The target was a DNA-binding MarR family transcriptional regulator from Actinomycetes: MTQWLDEDEMAAWLPLIRIVHALPQELDRKLREEVGIPHNYYGMLATLSSQPDRTLTMGDLARLTASSPSRLSHAITALEQRGWVARRQCGEDKRRQFVTLTDDGLAMLEEVAPSHVAHVRQLVFDRLTPEQVRQLAAIGSAIVGNAELGEA

The starting binder was a 68-residue miniprotein: QKDLSLEELKKLFRSFKRQSREFLEAMEKRIESSDDDDEVDELRKSYASASQFIAELEVFYRAAIKKQ

Predicted complex (target, then binder):
């Protein structure tokens, strides 16, 4: 016999689904407004900042960002025009290119980080009691802490 | 909510990096073991999204530590 969601479970499920869809959209809107680029471009810069010498090949960056080569090339061109990344040929293979986060790109990430975090607080944590924040951490860990949620 | 000392920030950053690595490695293993193209496509999108948010938090931690 199917156990359908009861009233309390439905009351929890619907807000959860709204968060999943609305939160990324609000983060993107704010970054476009503040920085002038999409959230995923900001994420590419952040990804580079985590790497040795702040550098990845175009291929590795495409893999890490789940980007097609053409979409990544377009994004990198836009970021290069802003002075936040630089491309260079990798050794003797003209088809391999390195992408490096520039000092200006790193400085931009660091300048934006407090406002980005403040926005996360405004959207989520400032609306919660300290007890609710602890509960959210426990609930999140319980739900995503096993490998089954990672299956699509 | 409360201000963290430099030592507390560094300790949180180390713990965050370890947990993030474990999480992303689990996703990588799932991607590598799948022979279902649709499943791989969805897993890669999830990996990219998770990796992006993790990288943004790393920027936050590094910026916070630098200002100490």

The site ran along the target's helical stretches from His39 to Ser50 and from Leu109 to Val117, with Leu64, Thr65 and Ala66 at one edge. The binder met it mainly through its second helix. Every structure and binding outcome here was computed, and none was checked by experiment.

We began with V59T, in the binder's second helix, where Val59 packed against the target's Ala46 and Leu109. Given this mutation, the binder was predicted to bind worse. No reliable pose emerged, but threonine is close to valine in shape, so the likely problem was a hydroxyl on a nonpolar patch.

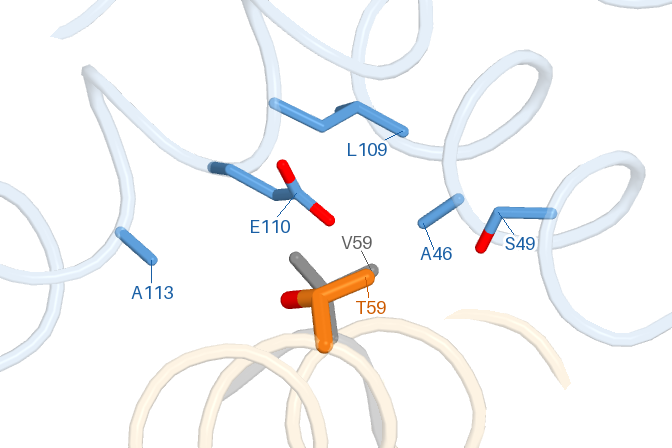
V59T beside the target's Ala46, Leu109 and Glu110, with the old side chain gray, the new one orange and target residues blue. Each close-up shows one of several predicted models, with close polar atoms joined by dashes; the description keeps to bonds found in a majority of the models.

The next design combined E42L, E56K and F60M. The binder's Glu42 had no steady contact, Glu56 hydrogen-bonded to the target's His39 and His116, and Phe60 lay on its Val117. Predicted affinity decreased, and the pose was uncertain. Lysine cannot accept hydrogen bonds as glutamate does, which made E56K a suspect, though the mutations could not be separated.

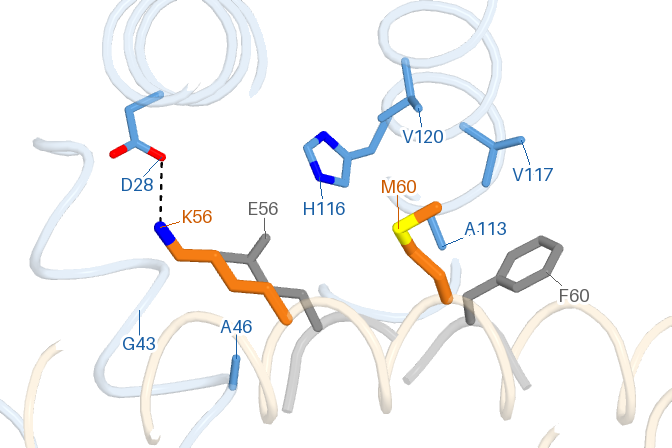
E56K and F60M near the target's Ala46, His116 and Val117.

Then came L43S, A48Q and E58H. The binder's Leu43 made no lasting contact, while Ala48 sat against the target's Thr65 and Ala66, and Glu58 hydrogen-bonded to its Ser50. Built from the parent, the best design so far, this variant was modelled as the weaker binder. It could not be placed with confidence, so crowding at position 48 and a lost hydrogen bond were only possibilities.

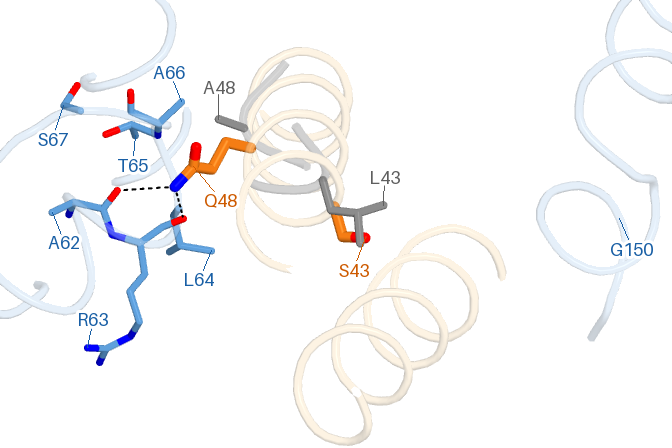
A48Q and L43S near the target's Leu64, Thr65 and Ala66.

K45D, E56V and V59F followed. Binder Lys45 only grazed the target's Ala66, whereas Glu56 engaged its histidines and Val59 its Ala46 and Leu109. The computed effect on binding was strongly detrimental, with no dependable pose. Losing a carboxylate while putting a ring in valine's space may have disrupted the middle of the interface.

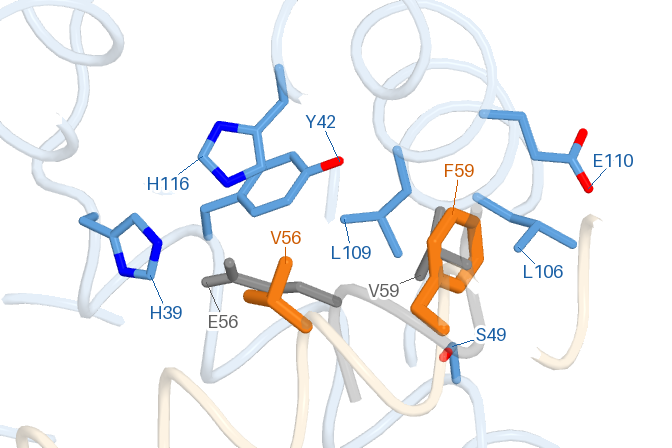
V59F and E56V among the target's His39, Tyr42, Leu109 and His116.

Another design carried Q1L, L43F and R62Q. The binder's Gln1, in a loop, brushed the target's Arg121, Leu43 had no steady partner, and Arg62 hydrogen-bonded to the target's Ser49. In the prediction, it performed worse than the parent. The pose was unresolved, though one possibility was that the shorter glutamine no longer reached the serine.

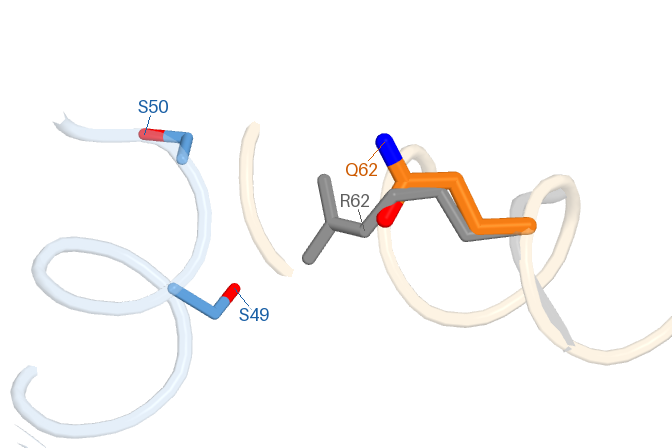
R62Q beside the target's Ser49 and Ser50.

We moved to the binder's first helix with E22A, where Glu22 had no steady contact with the target. With this mutation, the binder was expected to bind better. Ala22 made no contact either, but the binder's Glu56 gained packing against the target's Gly43, Ala46 and His116. Alanine favors helices, so the benefit may have come indirectly, through the binder's own fold. This design became the parent.

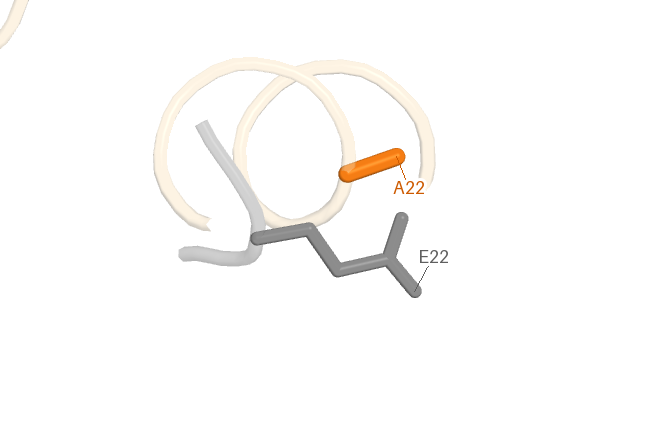
E22A, with no target residue close enough to be drawn.

In this parent, Phe60 rested on the target's Ala113, Pro114 and Val117, and the next mutation was F60Y. Predicted affinity was maintained. Tyrosine kept the same partners, suggesting that the patch accepted either ring. The binder's Arg30 also gained a hydrogen bond to the backbone of target Val144, but the parent was retained.

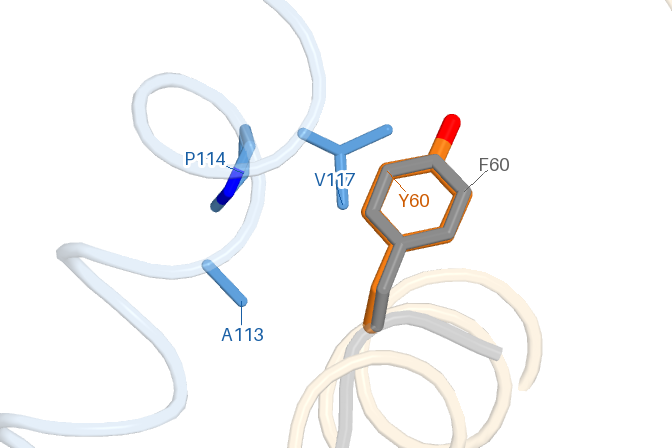
F60Y against the target's Ala113, Pro114 and Val117.

A48M lengthened the binder side chain that sat on the target's Thr65 and Ala66. Compared with its parent, this variant was computed to be much the weaker binder. Methionine kept those contacts and also reached the target's Leu64. Touching more was evidently not enough, and a long side chain may have fitted poorly where the helix passed so close.

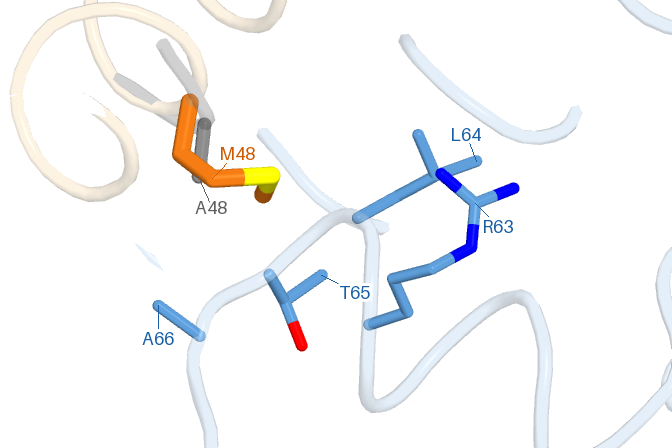
A48M beside the target's Leu64, Thr65 and Ala66.

A48E, E56V and F60A came together. The original residues had touched, respectively, the target's Thr65 and Ala66, its pair of histidines, and its patch around Pro114. The predicted effect was severely detrimental, and no trustworthy pose remained. Removing both a carboxylate and a ring plausibly left too little to hold the helix in place.

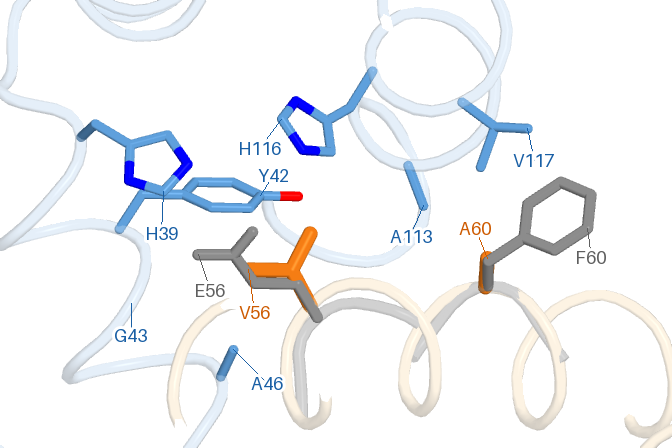
E56V and F60A facing the target's His39, His116 and Val117.

Next were Q52S, E56Y and A63H. Binder Gln52 packed on the target's Gly43, Glu56 bridged its His39 and His116, and Ala63 lay against its Glu110. This design performed far worse than the parent in the modelling, without a clear pose. Tyrosine may have been too bulky to stand in for glutamate, although the other mutations could have contributed.

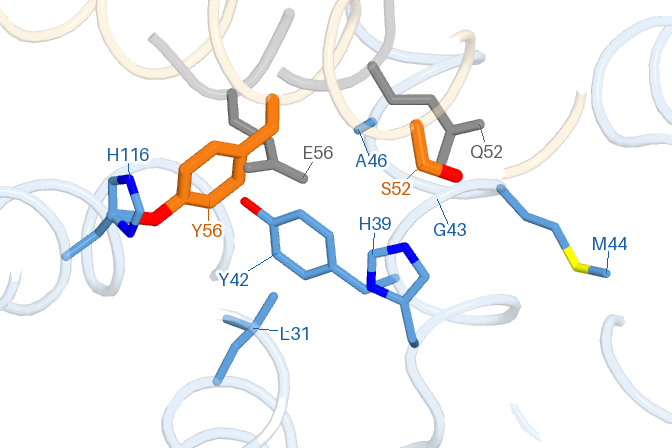
E56Y and Q52S near the target's His39, Gly43 and His116.

A48Y returned to the alanine beside the target's Thr65 and Ala66. Given this ring, the binder was predicted to bind worse. Tyrosine touched the target's Arg63, Leu64 and Ala66 but lost Thr65, perhaps because it had to reach out of a tight space. It cost less than methionine, so size alone was not the explanation.

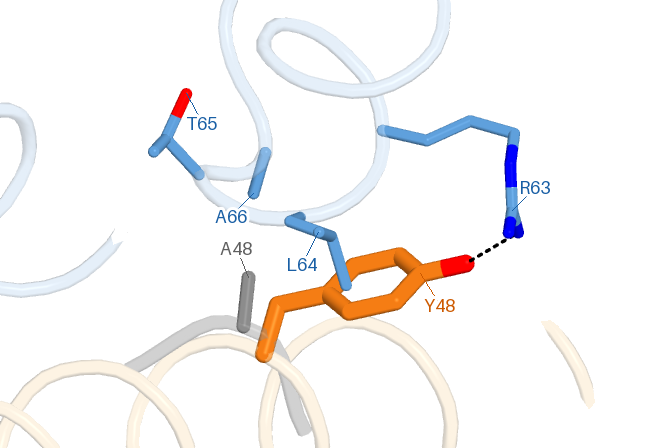
A48Y beside the target's Arg63, Leu64, Thr65 and Ala66.

E58L replaced a binder glutamate that, in this parent, only skimmed the target's Ser50. Computed affinity fell sharply. Leucine skimmed the same serine, and the binder's Lys66 gained packing on target Glu110, while Glu56 lost its packing on target Gly43, Ala46 and His116. The helix may have shifted, but the faint contact at position 58 did not explain so large a loss.

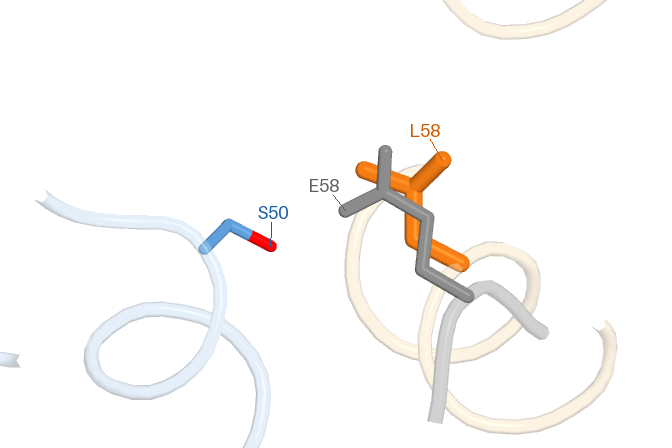
E58L beside the target's Ser50.

E56D shortened the glutamate that hydrogen-bonded to the target's His39 and His116 and packed around its Tyr42. This variant of the parent was predicted to be a far weaker binder, and its pose was uncertain. Here was position 56 on its own, with the charge preserved and just a methylene removed. The likely lesson was that the carboxylate needed glutamate's reach to engage both histidines.

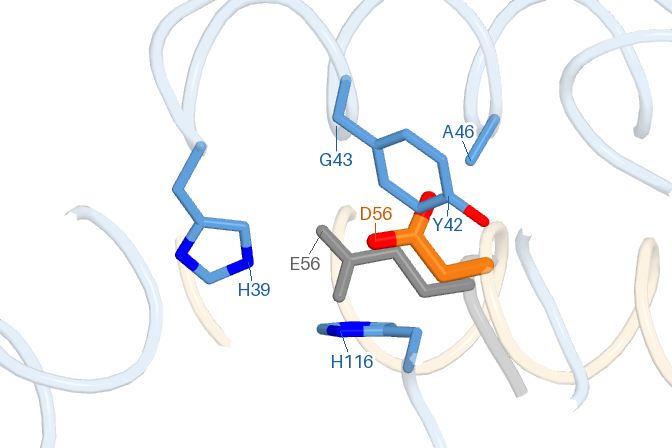
E56D laid onto the parent's pose, near the target's His39, Tyr42 and His116.

We then had R44K, A48I and L57F. Binder Arg44 grazed the target's Ala66, Ala48 packed on its Thr65 and Ala66, and Leu57 lightly touched its Val117. The modelled effect was neutral, so the parent stayed. Lys44 had no steady contact, Ile48 added target Leu64, and Phe57 packed on target Val117 and Val120. Compact isoleucine may have fitted better than longer side chains, or Phe57 may have offset a cost.

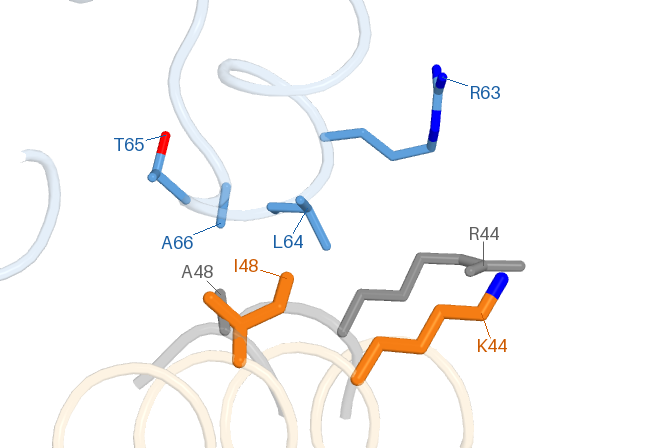
A48I and R44K near the target's Leu64, Thr65 and Ala66.

A26R changed a first-helix alanine that just brushed the target's Asn146. It was predicted to perform worse than the parent. Arginine found no steady partner. The binder's Tyr47 gained contact with target Leu64, while Glu56 lost packing on target Gly43 and Ala46, and Val59 on target Glu110. That suggested a shift in how the binder sat, though its cause was unclear.

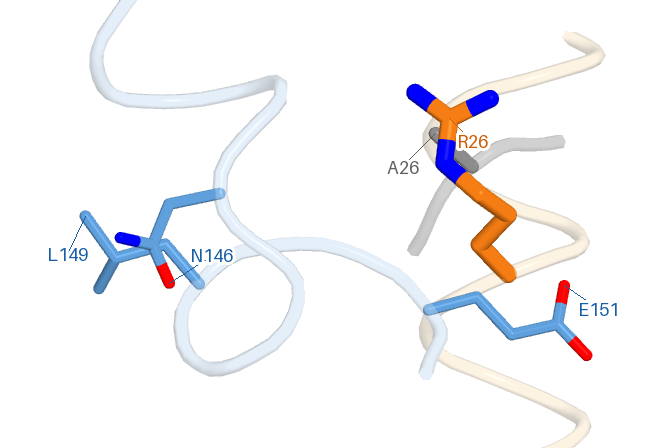
A26R near the target's Asn146, Leu149 and Glu151.

Q52M, F53R and F60Y were made together. Binder Gln52 lay on the target's Gly43, Phe53 on its Leu27 and His39, and Phe60 on its patch around Pro114. With these mutations, the binder was expected to bind better. Met52 kept Gly43 and added target Thr65, Arg53 gave up Leu27 but hydrogen-bonded to His39, and Tyr60 kept the ring's contacts. Glu56 lost its packing on target His116, though not its hydrogen bond.

Since F60Y alone had been neutral, the gain probably involved methionine's nonpolar reach, arginine's hydrogen bond, or both. All three mutations were carried into the new parent.

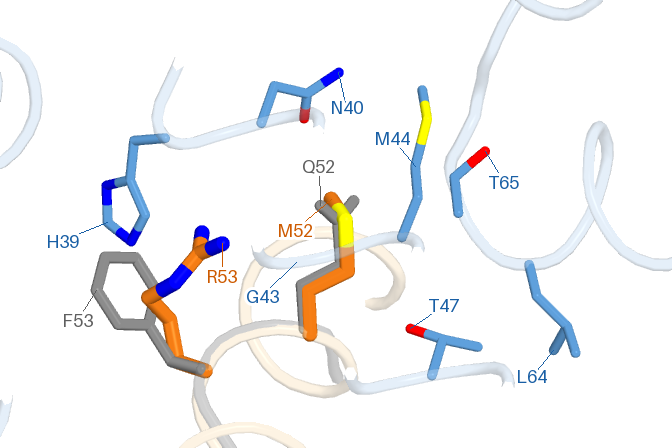
Q52M and F53R near the target's His39, Gly43 and Thr65.

A63Y enlarged a binder residue that rested on the target's Glu110. Predicted affinity held level, and the parent was kept. Tyrosine added contact with target Pro114, while the binder's Phe23 and Val59 picked up target Asn146 and Ala113, respectively. This end of the helix seemed to have room for a ring without profiting from it.

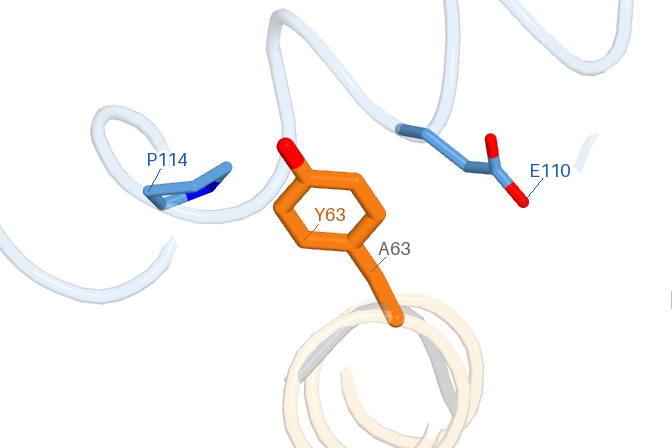
A63Y beside the target's Glu110 and Pro114.

R44K, S49N and S51V altered second-helix residues that had no steady contact with the target. Relative to the parent, the variant was computed to be neither stronger nor weaker, and it was not carried forward. Lys44 grazed target Ala66, Val51 grazed target Thr47 and Leu64, and Asn49 found no lasting partner, while Glu56 regained packing on target His116. These contacts were probably too marginal to matter.

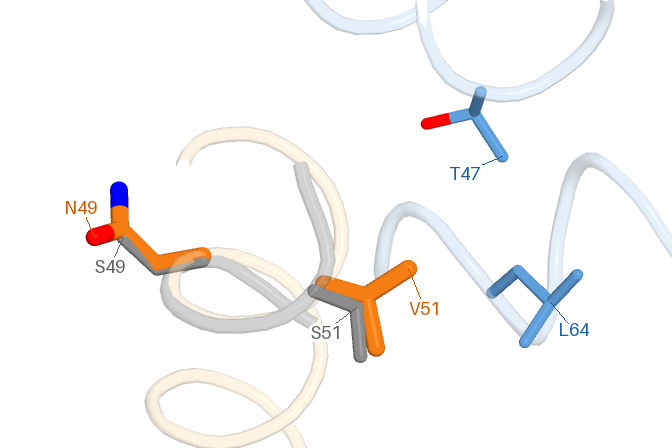
S51V and S49N near the target's Thr47 and Leu64.

The best design overall carried E22A, Q52M, F53R and F60Y, and was predicted to bind far better than the start, with a confidently modelled interface: QKDLSLEELKKLFRSFKRQSRAFLEAMEKRIESSDDDDEVDELRKSYASASMRIAELEVYYRAAIKKQ

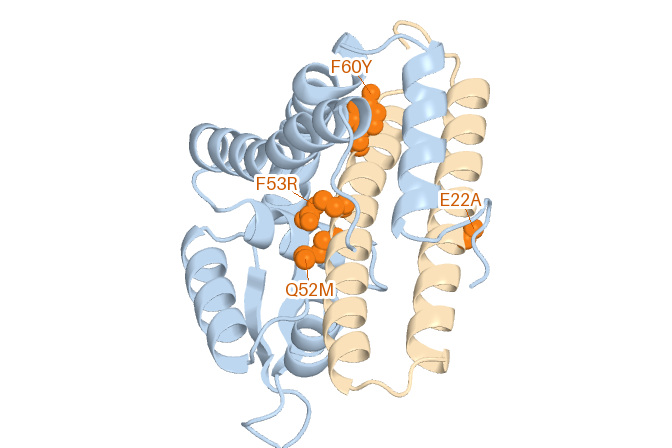
The whole final complex, with the target pale blue, the binder pale orange and the side chains that differ from the start as orange spheres.

So what did this target want? The predictions favored a helix anchored by Glu56, long enough to hydrogen-bond to the target's His39 and His116. They favored nonpolar Val59 against the target's Ala46 and Leu109, and an aromatic ring at binder position 60 over the target's Ala113, Pro114 and Val117. Met52 and Arg53 were favored as a set with Tyr60, adding packing on target Thr65 and a hydrogen bond to target His39. Away from the interface, alanine was preferred to glutamate at binder position 22. At the edges of the final model, the binder's Lys66 formed a salt bridge with target Glu110, and its Arg30 bonded to the backbone of target Val144.

The predictions argued against shortening or replacing the binder's Glu56, putting a hydroxyl at 59, leucine at 58 or arginine at 26, and placing long side chains at 48, where alanine was the safest choice. Extra contacts were no guarantee of better predicted binding, and they were best sought with that central set of side chains left in place.